Biochemist: Which surface does this 74-residue minibinder cover on its target, a predicted acetyltransferase from Gammaproteobacteria?

Target: MHLKYKITDPKCEDFSVLVQELNTALDLITADTGESSFERDEFNPVTDGCIVVYAQDKAIACGIFRKHQDGSCELKRMFSKVKGAGSYLISQLEWYARQKGYERAVLSTRRVNELAINFYKRQGYREIEPYGKYVHTDRSICLGKALTI

Starting binder: QMPNYSPRMKAKIRELFRLIRQPEDDEDYDDYRESLLMLLSMDPDASEEIKRRVTEALIEDLQEKLREKRRRRQ

Computed backbone of the complex, before any changes:
Amino acid sequence: MHLKYKITDPKCEDFSVLVQELNTALDLITADTGESSFERDEFNPVTDGCIVVYAQDKAIACGIFRKHQDGSCELKRMFSKVKGAGSYLISQLEWYARQKGYERAVLSTRRVNELAINFYKRQGYREIEPYGKYVHTDRSICLGKALTI
Amino acid sequence: QMPNYSPRMKAKIRELFRLIRQPEDDEDYDDYRESLLMLLSMDPDASEEIKRRVTEALIEDLQEKLREKRRRRQ
């Protein structure tokens, strides 16, 4: 499988279409006509990064990082619909974050979500001290990785 | 490119989805929505059985959070 990526913005058509395709597939399963939404995204193109991954000109994975605390960025909105695209995506996000000067990437997920935890651990992420709102709960695990040159 | 899930798995997806579509001002519910979409989309090697187990665990975790929220309103 030959993958390509594009540095972009989550308001761009390809990112929005990919998220909408996932919502449409979910709607078919649930027989629900209501929109699923992640309406609270704010994106600063100076500090943040967004990548879309393509196979044969089709968008198949996406993700963002946002500025977090000093020297760190936070991964969010990580989606993939093709086996292998998720690891490619996170590698490109990590490289791009390093180019912007970030020295660590962090994220959070539910402790019960073993698939997400195992995916990130395979990418070299390890448990870190909780950050932000996650300091007030033990339902989430925070993971981090040092970004190398 | 979504997997053709069994009726049992579809039922669990529906159950979790209905719970997470409730109106919220709590950022933790956004995390559950993200988890469901990631679970359905990001999986190099996971079987339907593993996905169903995680979906069931997310349902239970969310139900416990809802019970905790109701107690705090007292």
């Amino acid at each position: 499988m030959h993958l390509k990526y594009k540095i972009t913005d989550p308001k761009c058509e390809d990112f929005s279409v990919l998220v909408q395709e996932l919502n449409t597939a979910l709607d078919l399963i649930t027989a629900d006509t209501g929109e699923s939404s992640f309406e609270r995204d704010e994106f600063n193109p100076v500090t943040d990064g967004c990548i879309v991954v393509y196979a044969q000109d089709k968008a198949i994975a996406c993700g963002i990082f946002r500025k977090h605390q000093d020297g760190s960025c936070e991964l969010k909105r990580m989606f993939s619909k093709v086996k292998g695209a998720g690891s490619y995506l996170i590698s490109q996000l990590e490289w791009y974050a390093r180019q912007k000067g970030y020295e660590r990437a962090v994220l959070s997920t539910r402790r019960v979500n073993e698939l997400a935890i195992n995916f990130y651990k395979r990418q070299g992420y390890r448990e870190i001290e909780p950050y932000g709102k996650y300091v007030h709960t033990d339902r989430s695990i925070c993971l981090g990785k040092a970004l190398t040159i | 490119q979504m997997p053709n899930y069994s009726p049992r798995m579809k039922a669990k997806i529906r159950e979790l989805f209905r719970l997470i579509r409730q109106p919220e001002d709590d950022e933790d519910y956004d995390d559950y929505r993200e988890s469901l979409l990631m679970l359905l989309s990001m999986d190099p090697d996971a079987s339907e059985e593993i996905k169903r187990r995680v979906t069931e665990a997310l349902i239970e975790d969310l139900q416990e959070k809802l019970r905790e929220k109701r107690r705090r309103r007292q």

Structural biologist: It covers a helix bearing target Leu22 and Ile29, the loop from Arg77 to Lys83, and a nonpolar patch around Leu115 and Phe119, with basic Arg110, Lys133 and Arg139 alongside. All structures and binding effects here come from computation rather than measurement.

Biochemist: The first mutant has binder edits Gln1Asp, Met2Phe and Ser35Asp. Gln1 grazes target Lys81, Met2 meets Ala25, and Ser35 brushes Thr109, Arg110 and Asn113. With only these differences, would predicted binding stay the same?

Structural biologist: No, it is predicted to increase, making this the running best. Asp35 hydrogen-bonds with all three target neighbours, and Phe2 adds target Leu22. These gains may outweigh placing Asp1 near the target's like-charged Glu21.

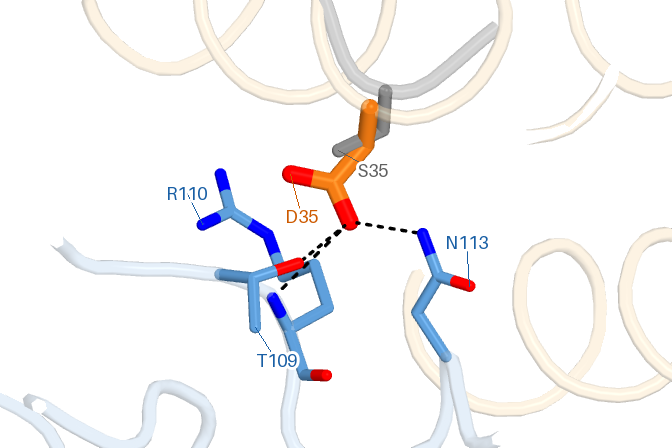
Ser35Asp beside target Thr109, Arg110 and Asn113, with the old side chain gray, the new orange and target residues blue. These views use one predicted model apiece and draw its polar contacts as dashes; the description keeps to bonds found in a majority of the models.

Biochemist: Binder Tyr32 rests against target Arg110. Should we expect Tyr32Val to improve things?

Structural biologist: No, expect a decline, so tyrosine stays. Valine hardly reaches Arg110, probably lacking the ring's broad surface.

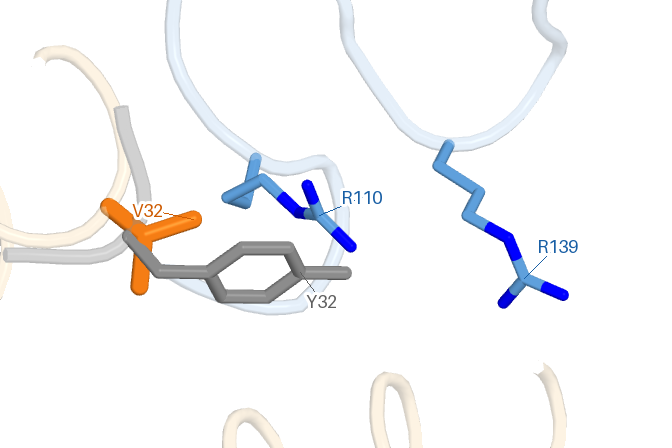
Tyr32Val with target Arg110 and Arg139.

Biochemist: Binder Leu58 contacts target Arg110 and Val112, and Glu64 contacts Arg139. Are Leu58Gln and Glu64Gln tolerated?

Structural biologist: No, predicted affinity falls sharply. No reliable bound arrangement emerges, so contacts cannot explain it, though losing leucine's nonpolar surface is a plausible cost.

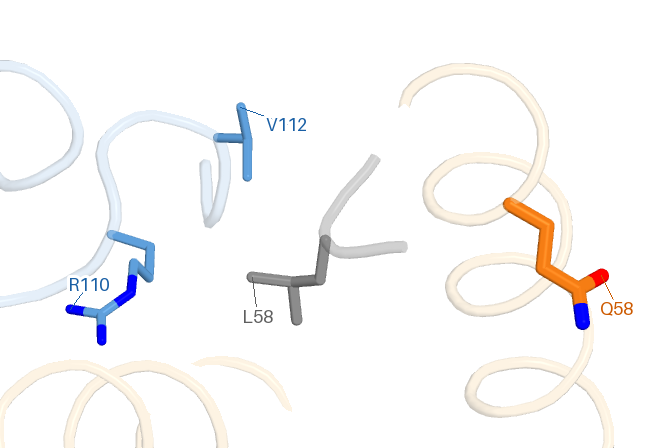
Leu58Gln, laid onto the earlier design's pose, with target Arg110 and Val112.

Biochemist: Binder Glu34 hydrogen-bonds to target Arg77's backbone, and Ser41 touches Ser80. Would Glu34Met with Ser41Thr help or hurt?

Structural biologist: Help, by prediction, and both are kept. Met34 lies against target Arg77 and Phe79, while Thr41 skims Leu22 and Ser80. Added nonpolar surface may suit this loop, though neither edit is isolated.

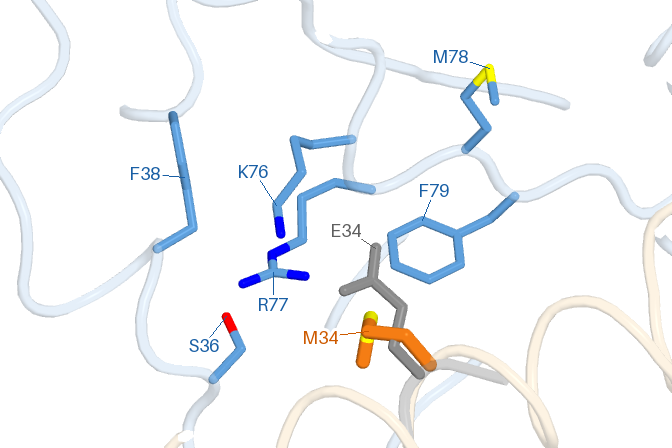
Glu34Met with target Arg77, Met78 and Phe79.

Biochemist: Binder Asp43 grazes target Arg122, and Pro44 meets Lys83. If Asp43Phe and Pro44Arg were the only differences from the running best, would modelled binding be unchanged?

Structural biologist: No, modelled binding increases, and both carry forward. Phe43 settles against target Leu115, Ala116 and Phe119, while Arg44 hydrogen-bonds to Lys81's backbone. Covering that greasy patch with a ring plausibly contributes.

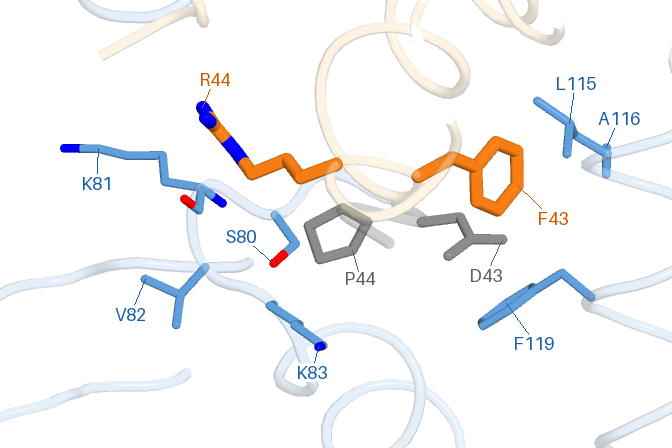
Asp43Phe and Pro44Arg with target Lys81, Lys83, Leu115 and Phe119.

Biochemist: Binder Asp1 brushes target Lys81, while Leu37 contacts Phe38 and Phe79. Should we expect improvement from Asp1Met and Leu37Val?

Structural biologist: Yes, improvement is expected, giving a new running best. Met1 spreads across target Glu21, Leu22, Ala25, Phe79 and Lys81, and Val37 meets Leu22 and Phe79. Together they seem to build a hydrophobic cluster between the target's helix and loop.

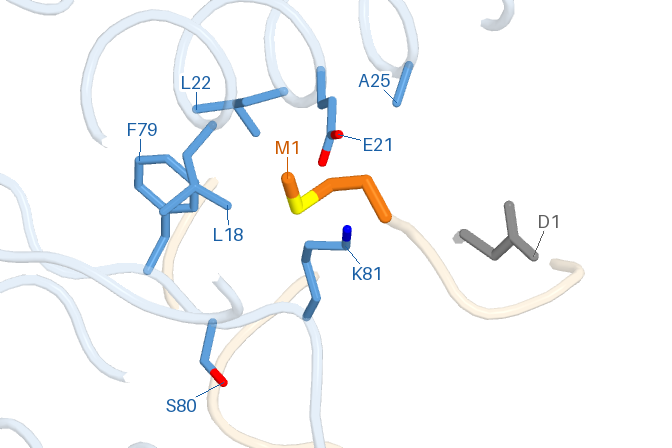
Asp1Met with target Glu21, Leu22, Ala25 and Phe79.

Biochemist: Binder Tyr29 has no consistent partner, while Met42 touches target Met78, Phe79, Ser80, Gly86 and Phe119. Are Tyr29Ser and Met42Ile tolerated?

Structural biologist: Yes, with predicted affinity about unchanged, so the running best stands. Ser29 also lacks a partner, and Ile42 keeps methionine's neighbours, which probably explains the tolerance.

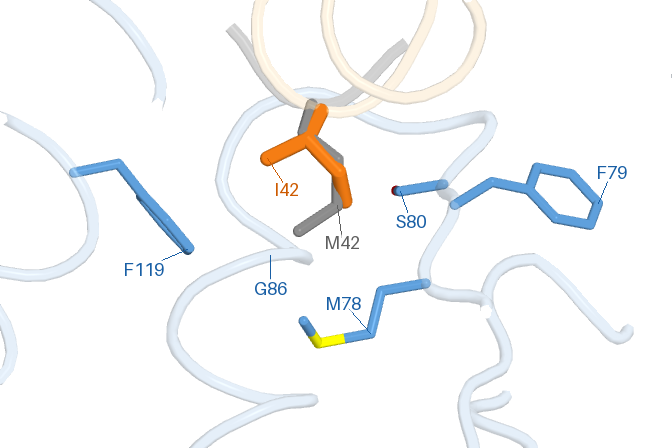
Met42Ile with target Met78, Phe79 and Phe119.

Biochemist: Would Met42Ile alone, in that same pocket, help or hurt?

Structural biologist: Neither, really, in the prediction, and methionine stays. Isoleucine again reaches the same target residues, suggesting either hydrophobic shape fits.

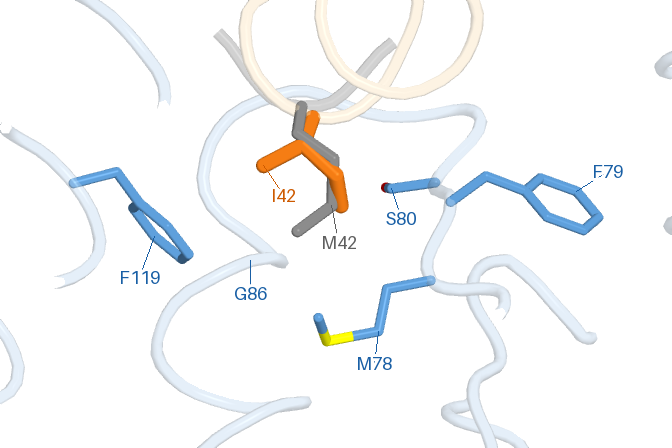
Met42Ile with target Phe79, Ser80 and Gly86.

Biochemist: Binder Met1 sits in its cluster, Asp35 bonds with target Thr109, Arg110 and Asn113, and Thr41 meets Phe79. Would predicted binding hold steady with Met1Asp, Asp35Tyr and Thr41Gln?

Structural biologist: No, it is predicted to decrease greatly. Asp1 loses steady contact, Gln41 touches only lightly, and Tyr35 turns to target Val112 and Asn113, giving up the Arg110 salt bridge. Both the cluster and the polar network probably suffer.

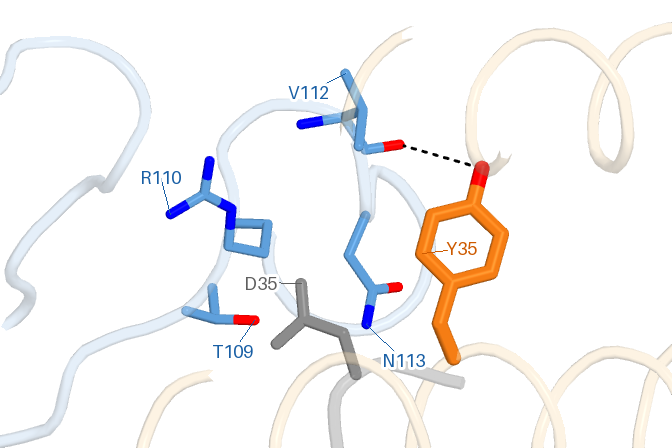
Asp35Tyr with target Thr109, Arg110, Val112 and Asn113.

Biochemist: Binder Glu64 leans on target Arg139, Glu68 forms a salt bridge with it, and Tyr29 remains unengaged. Should Tyr29Gln, Glu64Ile and Glu68Gln improve the binder?

Structural biologist: No, expect no meaningful change, and none is kept. Ile64 still touches Arg139 while Gln68 loses the bridge, suggesting that charge pair is dispensable.

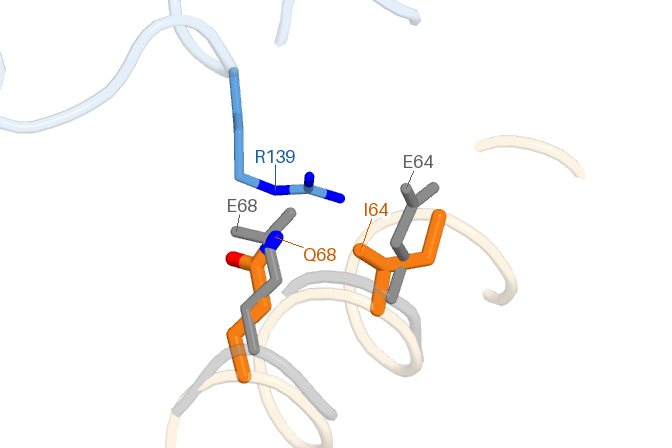
Glu64Ile and Glu68Gln with target Arg139.

Biochemist: Binder Phe17 contacts target Thr30, and Arg44 hydrogen-bonds to the backbone of Ser80 and Lys81. Are Phe17Leu and Arg44Ala tolerated?

Structural biologist: Yes, computed affinity is much the same, though neither is adopted. Leu17 just grazes Thr30, and Ala44 retains only target Lys83. Arginine's hydrogen bonds apparently add little.

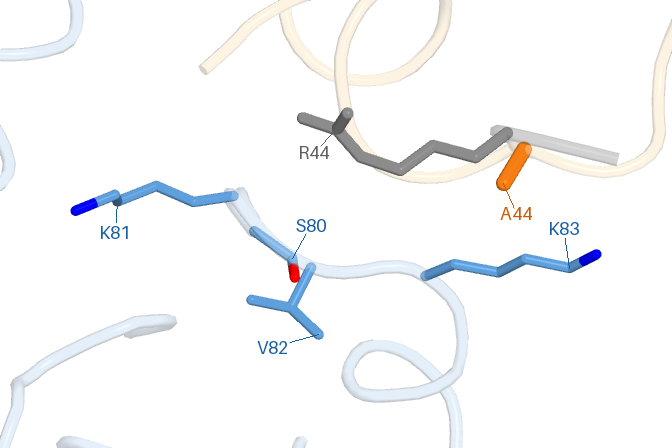
Arg44Ala with target Ser80 through Lys83.

Biochemist: Binder Asp31 pairs with target Lys133 and hydrogen-bonds to Tyr134, while Met38 lies against Tyr120. Would Asp31Lys with Met38Tyr help or hurt?

Structural biologist: Hurt, the prediction says. Lys31 puts positive charge near target Lys133, Tyr38 moves to Arg77 and Met78, and binder Asp35 loses hydrogen bonds. Repulsion and extra bulk could both contribute.

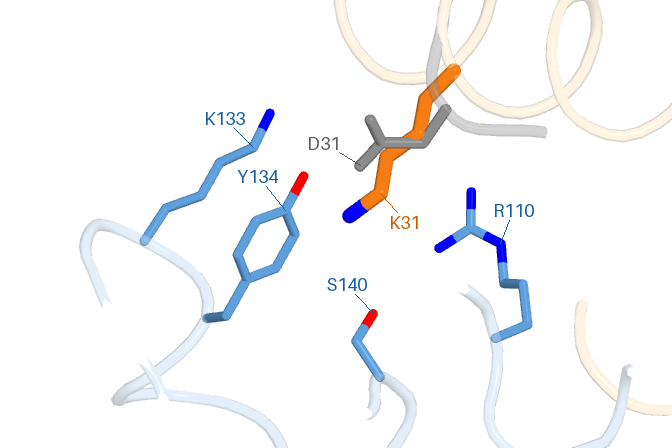
Asp31Lys with target Arg110, Lys133 and Tyr134.

Biochemist: Binder Asp35 holds its network around target Arg110, and Phe43 covers the Leu115 patch. With only Asp35Gln and Phe43Val, would modelled binding remain the same?

Structural biologist: No, modelled binding drops steeply, and the binder shifts. Gln35 bonds to target Ser108's backbone instead, and Val43 scarcely reaches Leu115. Losing both charge and ring likely loosens the fit.

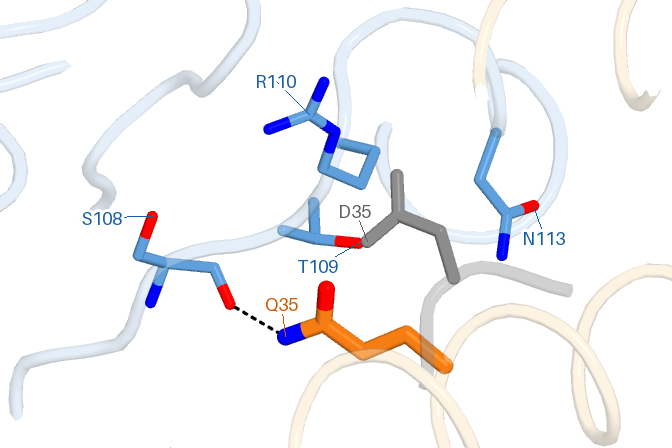
Asp35Gln with target Ser108, Thr109, Arg110 and Asn113.

Biochemist: Binder Arg21 forms a salt bridge with target Asp32, and Leu39 contacts Leu115. Should we expect a gain from Arg21Gln and Leu39Pro?

Structural biologist: No, expect a decline, with the binder repositioned. Gln21 has no lasting partner, and Pro39 only brushes Leu115. The lost bridge may matter, and proline, lacking a backbone amide hydrogen, may distort the binder's second helix.

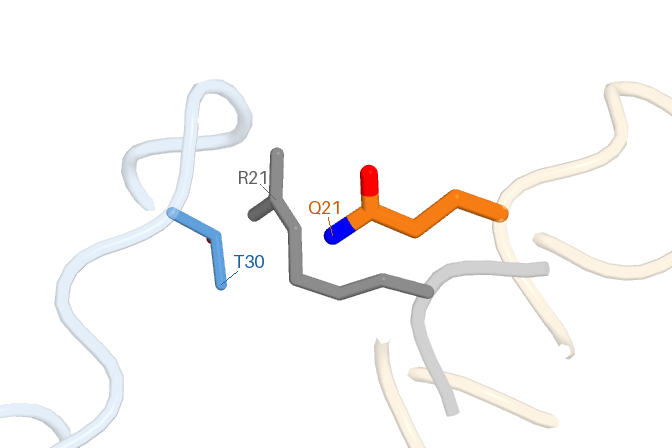
Arg21Gln, with the old binder laid onto the new pose, beside target Thr30.

Biochemist: Binder Met38 touches target Tyr120, while Asp61 meets Val112 and pairs with Arg139. Are Met38Glu and Asp61Gly tolerated?

Structural biologist: No, a large affinity loss is predicted. Glu38 hydrogen-bonds to Tyr120 but probably pays for burying a charge. Gly61 loses its partners and may weaken the binder's third helix.

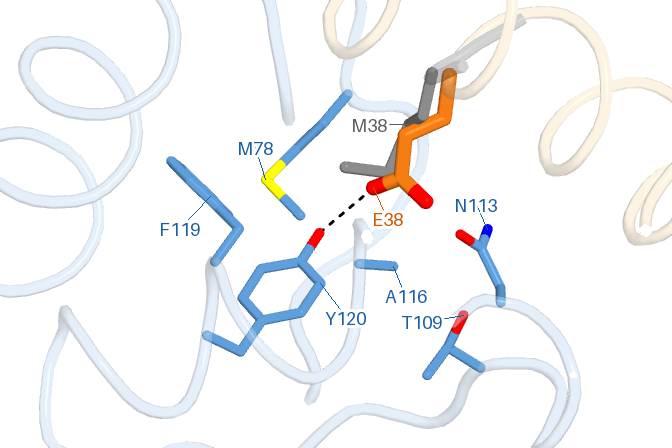
Met38Glu with target Met78, Phe119 and Tyr120.

Biochemist: Would Leu39Val, where the binder's leucine rests on target Leu115, help or hurt?

Structural biologist: It is predicted to help, and becomes the running best. Val39 only skims target Asn113 and Leu115, so the contacts do not explain the gain.

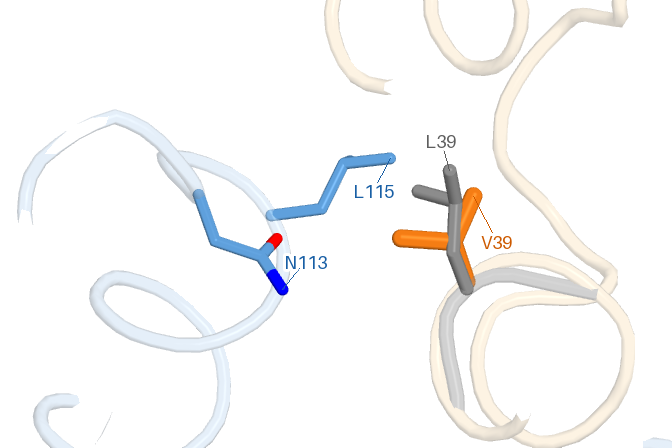
Leu39Val with target Asn113 and Leu115.

Biochemist: Binder Met34 contacts target Arg77, and Met38 contacts Phe119 and Tyr120. Would Met34Gln and Met38Gln leave predicted binding unchanged?

Structural biologist: No, predicted binding decreases. Gln34 makes only glancing contacts, and Gln38 trades nonpolar contact for a hydrogen bond to Tyr120. This surface seems to prefer methionine's greasiness to a similarly sized amide.

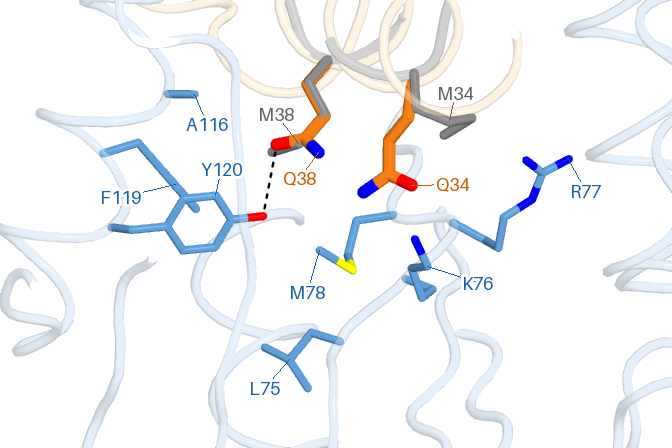
Met34Gln and Met38Gln with target Arg77, Phe119 and Tyr120.

Biochemist: Binder Lys10 touches target Ile29, Arg44 follows the Lys81 loop, and Ala57 meets Val112. Should Lys10Phe, Arg44Asp and Ala57Arg bring improvement?

Structural biologist: No, expect a steep decline. Phe10 keeps Ile29, Asp44 bonds to target Gly84's backbone, and Arg57 pairs with target Glu114, but binder Met1 loses contacts. Since alanine is tolerated at binder position 44, losing arginine alone seems insufficient, and the cause stays unclear.

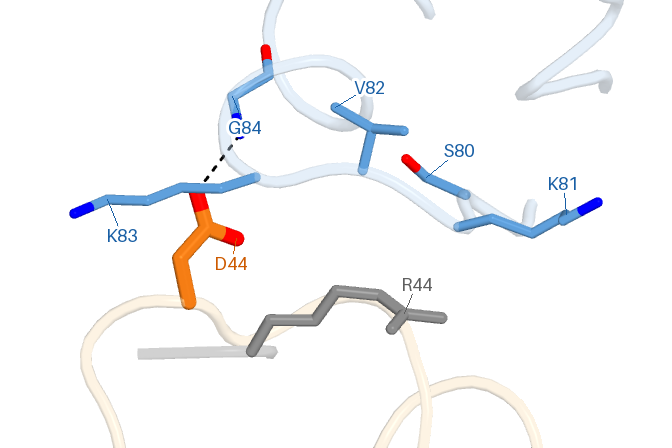
Arg44Asp with target Lys81, Lys83 and Gly84.

Biochemist: Which design is best overall?

Structural biologist: The Leu39Val mutant, which also carries Gln1Met, Met2Phe, Glu34Met, Ser35Asp, Leu37Val, Ser41Thr, Asp43Phe and Pro44Arg. It is predicted to bind far better than the start, with a confidently modelled interface.

Its sequence: MFPNYSPRMKAKIRELFRLIRQPEDDEDYDDYRMDLVMVLTMFRDASEEIKRRVTEALIEDLQEKLREKRRRRQ

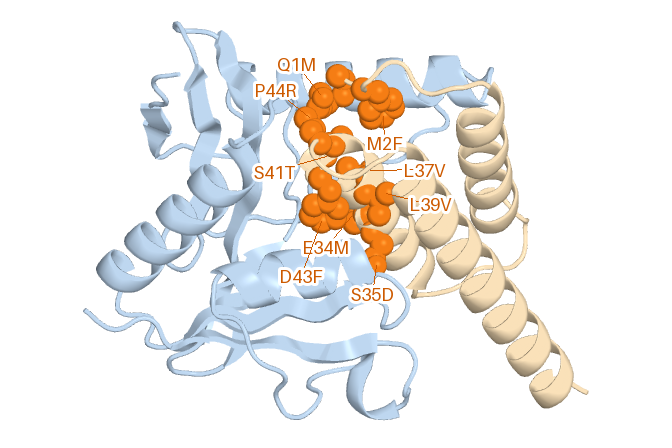
The final complex, target pale blue and binder pale orange, with side chains that differ from the start as orange spheres.

Biochemist: What does this target want from a binder?

Structural biologist: The predictions favor a broad hydrophobic face, although most edits come in groups, leaving individual credit uncertain. Binder Met1, Phe2 and Val37 gather around target Leu22, Met34 lies along Arg77, and Met38, Met42 and Phe43 surround Phe119. They also favor acids facing the basic edge: binder Asp35 at target Thr109, Arg110 and Asn113, Asp31 at Lys133, and Asp61 at Arg139. Binder Tyr32 and Leu58 supply bulk against target Arg110, and valine outdoes leucine at binder position 39.

Binder position 42 accepts isoleucine, and positions 17, 29, 44, 64 and 68 allow some variation. The predictions disfavor designs that make binder positions 34, 38 or 58 polar, replace Asp35, reverse Asp31's charge, shrink Tyr32 or Phe43, or put proline or glycine into the contacting helices.